Designing a minibinder against a bacterial four-helix bundle protein

The site on this bacterial four-helix bundle protein is mostly helical, with a few hydrophobic side chains set among charged and polar ones. A binder has to cover the greasy patches while leaving the neighboring lysines, carboxylates and amides either a partner or access to water. The starting point is a helical minibinder of 93 residues. Every structure and outcome here is computed, and none has been confirmed by experiment.

Target sequence: MKRSKSIFDKIGALIPGYRGYAERDSRRNCDKLIRNQISEKLSECVLNINNKIKIEIKNSNFDTLQELEECRQKFNILSDKIKYAPYGESSLFGDSQIKEDELQKIYELDFELYSLLQESEKHLAEATILDILIYIGSIETMINKRNNFIKEYK

Starting binder: RRLARAVERFFRAIKNPKLRSFARRLHRRYPADLRGSPAYREFLRRAPDPPRSREERILAAAELATIVFGVAYGLSRAEREALRPTFLDEFRR

Predicted structure:
């Protein structure tokens, strides 16, 4: 029987330099790395929407421009939200050892958020506005879950 | 202030209401980037005020639209020029 890769191994394969949160001295750097990576992916989504707008104008399709621009601004808002996450002083970054089950939770949040963004970006060029709004809503939910886990960590 | 009214006249020349509203919103959203755009400054210097004909108004409106979209979406000169025929066709309807 073959064992599945751990979530940590899966994240490490996706994000070079991801060291996790087990070592206290690494926690802030890991959080900063993942936040910057997610923010960069969201900025790439913004650029993809710019291209969709160019294509629509070139094809004389003006009916969806405002909706596409709203999607673009929502990606920008999400990018700022994760980049400048307002944890304050979270106990996650404190002196205490993080229990294995809590490490697993933050690893799952990082993996699921990054994977969702990677898939969303991959399909954005062909996506309808309705699809894009679904991506935005799912990404926002995952960002809120991650921010709340860190903010509320005891 | 006088320039703001002149620019608004060109937006009013856009008959498609969704495109007109969208162009206005982009123009308001990027004032610093527009002030820094050589194309926008040249447009303001050379644009007719008031335009002397419908055709002159339409040409100026299309020029303004290409500049505003160029600033908003980081379009090269070639990309802006590629959009101009689309704007002219739409504004002439």
């Amino acid at each position: 029987m073959k064992r599945s890769k751990s979530i940590f191994d899966k994240i490490g394969a996706l994000i070079p330099g991801y060291r996790g949160y087990a070592e206290r001295d690494s926690r802030r750097n890991c959080d900063k790395l993942i936040r910057n990576q997610i923010s960069e992916k969201l900025s790439e989504c913004v650029l993809n929407i710019n291209n969709k707008i160019k294509i629509e104008i070139k094809n004389s399709n003006f009916d969806t421009l405002q909706e596409l621009e709203e999607c673009r601004q929502k990606f920008n808002i999400l990018s700022d939200k994760i980049k400048y996450a307002p944890y304050g002083e979270s106990s996650l970054f404190g002196d205490s050892q993080i229990k294995e089950d809590e490490l697993q939770k933050i690893y799952e949040l990082d993996f699921e958020l990054y994977s969702l963004l990677q898939e969303s970006e991959k399909h954005l060029a062909e996506a309808t506005i309705l699809d894009i709004l679904i991506y935005i809503g799912s990404i926002e939910t995952m960002i809120n879950k991650r921010n709340n886990f860190i903010k509320e960590y005891k | 202030r006088r320039l703001a009214r002149a620019v608004e006249r060109f937006f009013r020349a856009i008959k498609n209401p969704k495109l007109r509203s969208f162009a206005r919103r982009l123009h308001r959203r990027y004032p610093a980037d527009l002030r820094g755009s050589p194309a926008y400054r040249e447009f303001l210097r050379r644009a007719p005020d008031p335009p002397r004909s419908r055709e002159e108004r339409i040409l100026a409106a299309a020029e303004l639209a290409t500049i505003v979209f160029g600033v908003a979406y980081g379009l090269s000169r070639a990309e802006r020029e590629a959009l101009r025929p689309t704007f002219l066709d739409e504004f002439r309807r």

In the starting model, binder helix 2 lays L19 against target F62, and F22 against target L65, Q66 and E69. Binder F69 on helix 5 joins L83, T86 and F87 on helix 6 around target I57. Binder Y73 hydrogen-bonds to target E69, and binder E79 forms a salt bridge with target K54.

Round 1. Swap in E79I and L83P, both on helix 6, and the design ends up a far weaker binder in prediction. Binder E79 had paired with target K54 and binder L83 had rested on target I57, but the variant cannot be placed reliably. Isoleucine cannot form a salt bridge and proline tends to break helices, so either could be responsible. The starting design stays.

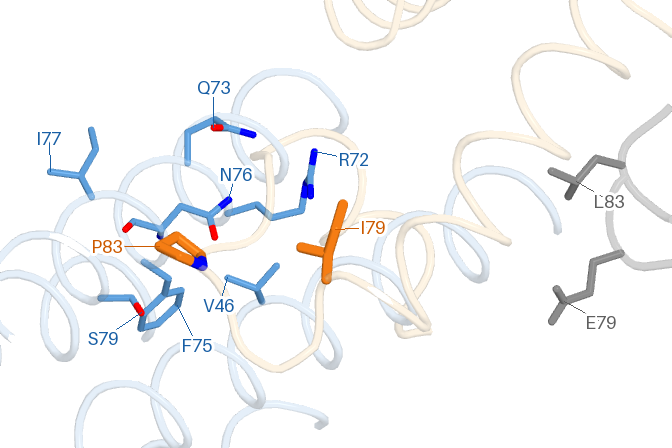
Binder L83P and E79I, overlaid on the earlier pose, with old side chains in gray, new ones in orange, and target residues including R72, Q73 and N76 in blue. Here and below, any dashes link polar atoms that lie close in one sampled model; only those that persist from model to model count as bonds in the text.

Round 2. The predicted outcome of T86S for engagement of the target is an improvement. On helix 6, the threonine had leaned on target I57 and S60. Serine still touches I57 and hydrogen-bonds to the target backbone at I57 and K58. Dropping the methyl group probably lets the hydroxyl approach the end of the target helix. The gain comes despite lost packing by binder K18, R25 and L75, and T86S is carried forward.

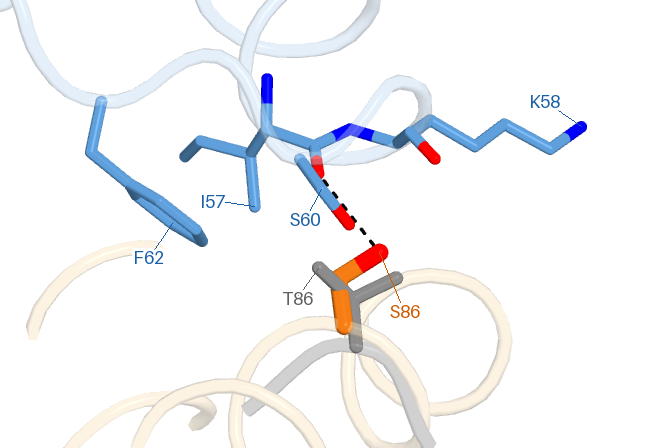
Binder T86S with target I57, K58, S60 and F62.

Round 3. The variant with N16H and A82T is predicted to bind more tightly than the best design so far. Binder loop residue N16 had only grazed target F62, whereas histidine lies against that ring and hydrogen-bonds to target D63. On helix 6, threonine turns a marginal contact with target K58 into proper packing. Both larger side chains plausibly fill gaps, and their shares cannot be separated. Binder S86 also gains a hydrogen bond to target S60. Both substitutions are kept.

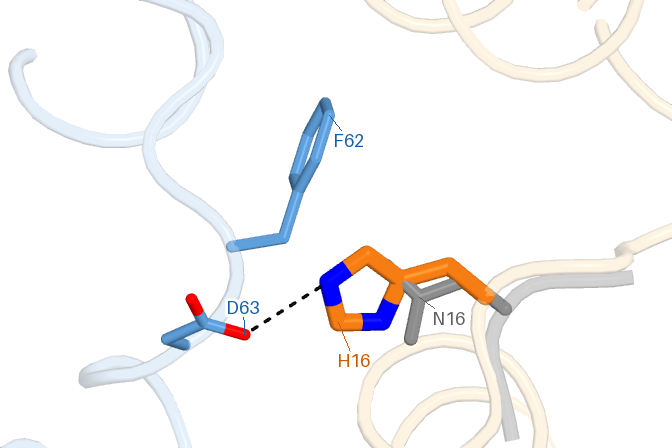
Binder N16H with target F62 and D63.

Round 4. H16K with F69Y greatly weakens predicted binding. Lysine holds neither of the histidine's contacts with target F62 and D63, even though its charge complements the aspartate. On helix 5, tyrosine keeps target I57 but loses target L65, perhaps because a hydroxyl fits poorly in that hydrophobic patch. Either change could explain the loss, and neither is kept.

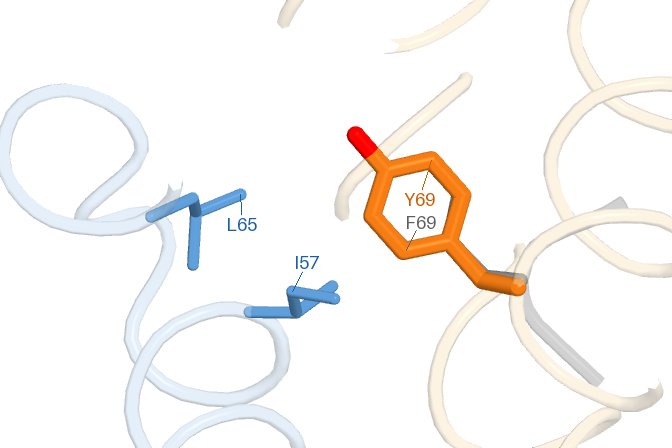
Binder F69Y with target I57 and L65.

Round 5. Swap in D89R and the design is expected to bind much like the best design so far. The aspartate on helix 6 had no lasting contact, while arginine reaches target S60 with a hydrogen bond. Such a bond may barely repay the cost of displacing water and ordering a long side chain. D89 stays.

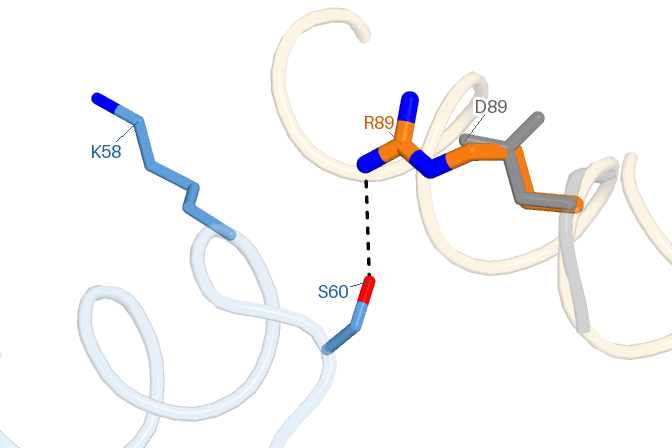
Binder D89R with target K58 and S60.

Round 6. For E79Y with L83K, the computed outcome is a large loss of engagement. Binder E79 had its salt bridge to target K54, and binder L83 lay against target K54, I57 and K58. The variant has no trustworthy placement. A reasonable inference is that removing a negative charge and adding a positive one beside two target lysines is unfavorable, especially at the expense of a leucine. Both are dropped.

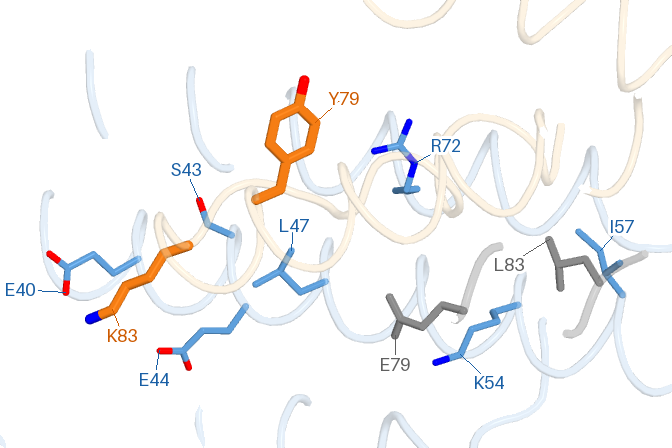
Binder L83K and E79Y, overlaid on the earlier pose, with target residues including L47, K54 and I57.

Round 7. With S21R, modelled binding is on par with the best design so far. Neither serine nor arginine at this helix 2 position keeps in touch with the target, so the added charge apparently has nothing to act on. S21 stays.

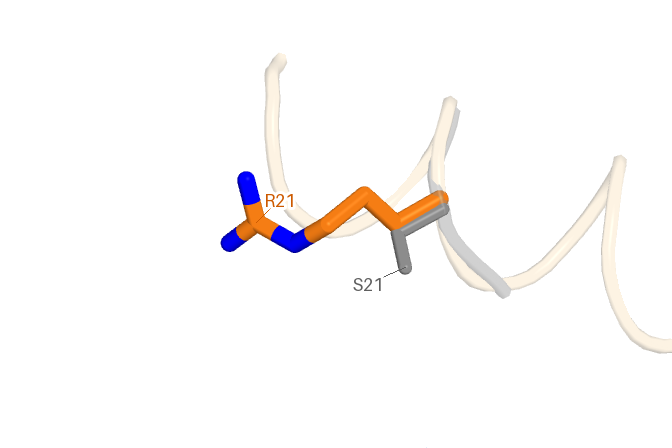
Binder S21R, with no target residue near enough to draw.

Round 8. A61L with F87L strengthens predicted binding. Binder position 61, on helix 5, has no steady target contact before or after. On helix 6, leucine meets target I57 and F62 just as phenylalanine did. The differences lie elsewhere: binder L26 now meets target E69, and binder R29 and Y30 engage target Q73. Binder R29 also stops crowding the like charge of target R72, while binder R25 and F69 give up contacts with target Q66 and L65, respectively. The helices may have settled differently, but neither substitution can be credited alone. Both are carried forward.

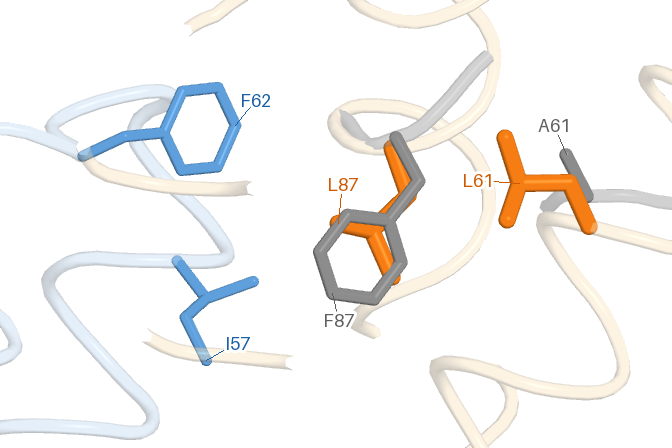
Binder F87L and A61L with target I57 and F62.

Round 9. Swap in T82S and E90V and the predicted result is a much weaker binder. On helix 6, T82 had rested on target K58 and E90 on target F62. The new complex is too uncertain to read contacts from. Serine lacks threonine's methyl group, and valine is shorter than glutamate and less suited to a helix, so both may disturb packing. Neither is kept.

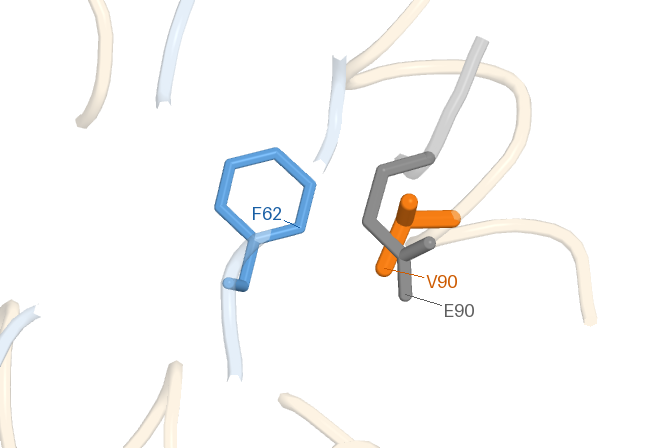
Binder E90V with target F62.

Round 10. The modelled outcome of A47S with A78E is a large loss. Neither binder position, 47 in a loop or 78 on helix 6, holds a target contact before or after. Elsewhere, binder Y73 loses its packing against target E69 and binder T82 leaves target K58, although binder S86 gains a bond to that lysine's backbone. The contacts do not show how the substitutions cause this. Both alanines stay.

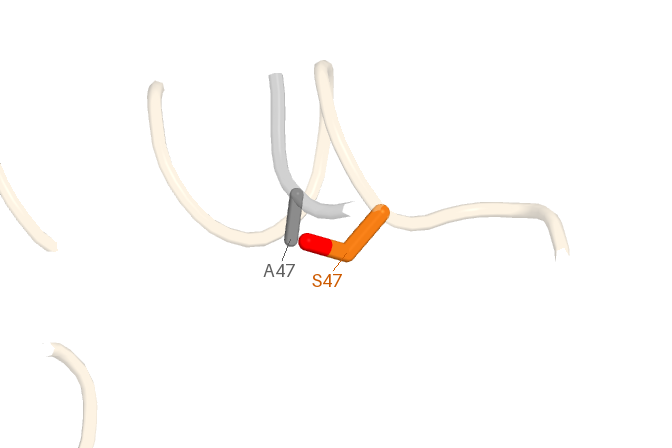
Binder A47S, with no target residue near enough to draw.

Round 11. The variant with S21R and A72V is predicted to be far looser than the best design so far. Binder position 21 again makes no steady contact, and valine on helix 5 only brushes target R72, as alanine did. Binder H16 loses its bond to target D63, and binder S86 and L87 lose packing against target S60 and F62, respectively. Because S21R alone was neutral in an earlier design, suspicion falls on A72V, whose branched side chain may shift the helices. Both are dropped.

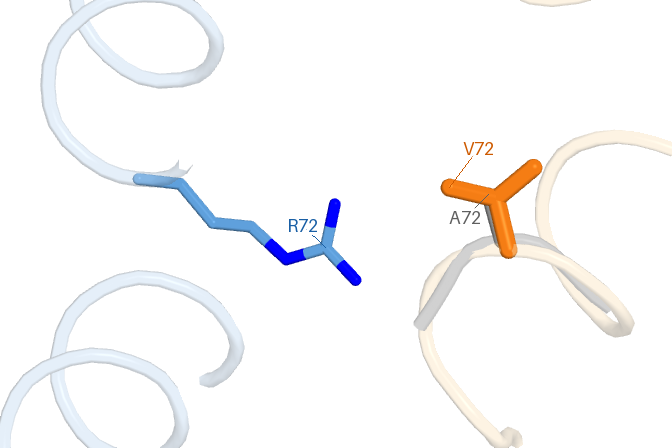
Binder A72V with target R72.

Round 12. K18L with Y30F sharply weakens computed binding. Binder K18, on helix 2, had lain against target D63, and binder loop residue Y30 had hydrogen-bonded to target R72 and Q73. No dependable arrangement emerges for the variant. Leucine removes a positive charge near an aspartate and phenylalanine removes a hydroxyl, so either may cost a useful polar match. Neither is kept.

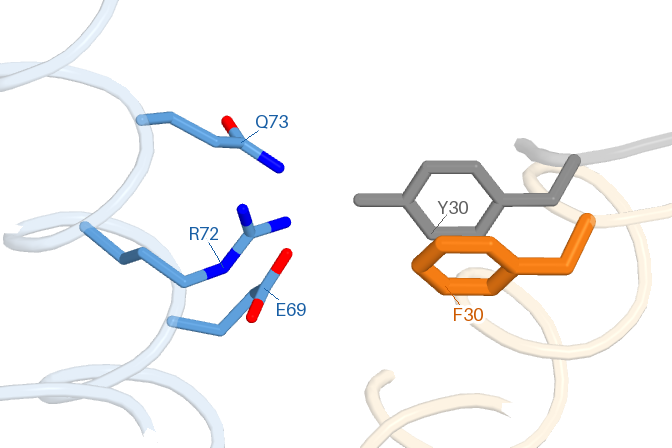
Binder Y30F with target E69, R72 and Q73.

Round 13. Swap in R29F and Y30F and the binder is predicted to end up far weaker. Binder R29, on helix 2, had touched target Q73, next to the hydrogen bonds made by binder Y30. The variant's position on the target is again uncertain. Two large losses now share Y30F, which suggests that the hydroxyl matters, though neither isolates it. R29 and Y30 stay.

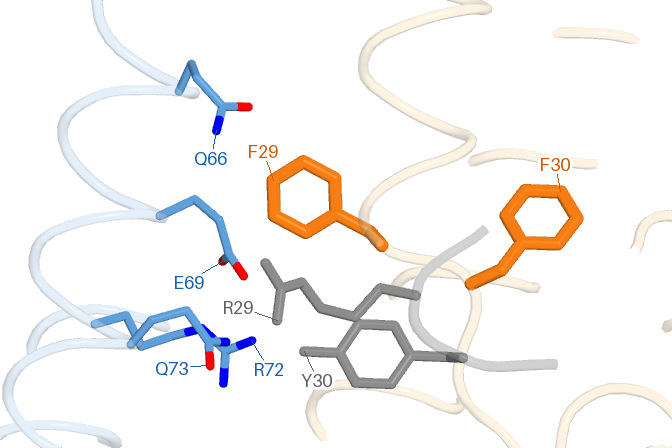
Binder R29F and Y30F, overlaid on the earlier pose, with target Q66, E69, R72 and Q73.

Round 14. The outcome of A72Q for predicted engagement is a large loss. The alanine on helix 5 had scarcely reached target R72, and with glutamine the complex cannot be modelled with confidence. Together with the valine variant, this suggests that the position has little room for a larger side chain, polar or not. A72 stays.

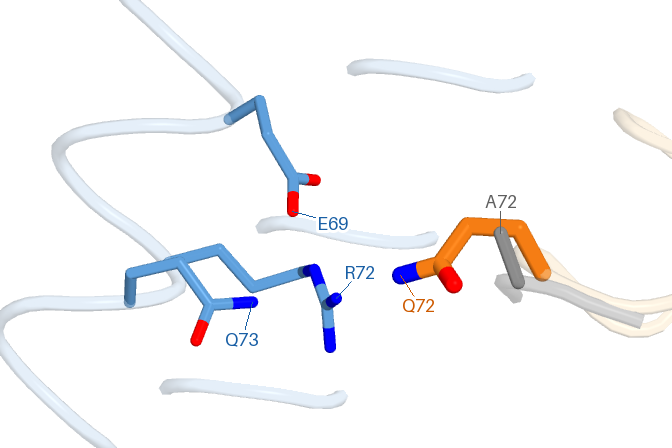
Binder A72Q with target E69, R72 and Q73.

Round 15. With H16N and E90A, the binder is expected to be much looser than the best design so far. Asparagine only skims target F62 and lacks the bond to target D63, while alanine at binder position 90 still touches F62. Binder Y73, T82 and L83 also lose some packing. The result fits a preference for histidine at position 16, but E90A may contribute. Neither is kept.

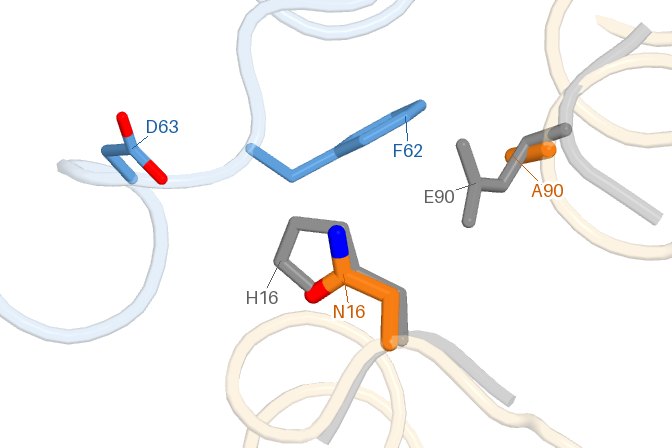
Binder H16N and E90A with target F62 and D63.

Round 16. A4D leaves predicted binding essentially unchanged. This helix 1 position has no stable target contact as either alanine or aspartate, which probably explains the indifference. A4 stays.

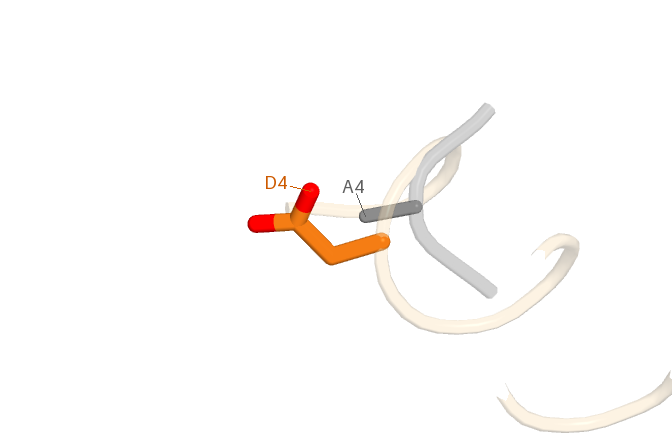
Binder A4D, with no target residue near enough to draw.

The best design overall carries N16H, A61L, A82T, T86S and F87L. It is predicted to bind far better than the starting design, and its interface is modelled with confidence.

Final binder: RRLARAVERFFRAIKHPKLRSFARRLHRRYPADLRGSPAYREFLRRAPDPPRSREERILALAELATIVFGVAYGLSRAERETLRPSLLDEFRR

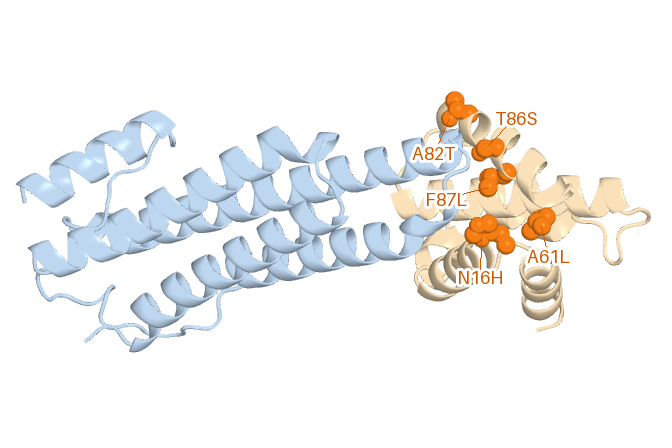
The whole final complex, with the target in pale blue, the binder in pale orange, and side chains that differ from the start as orange spheres.

The predictions favor a binder that covers target I57 and F62 with hydrophobic side chains, here L19, F69, L83 and L87, and lays the aromatic F22 and Y73 along the neighboring helical surface. Around these they favor matched polar groups: binder E79 for target K54, binder Y30 for target R72 and Q73, and a small serine at binder position 86 for the target backbone. That serine is the only gain traced to a single substitution. Binder H16 beside target F62 and D63 is favored together with T82 on target K58, and binder L61 together with L87.

The predictions argue against enlarging binder A72. Less certainly, because the changes came in pairs, they argue against replacing binder E79 and L83, removing the Y30 hydroxyl, or giving up H16 or E90. They show no benefit from new charges at binder positions 4, 21 or 89.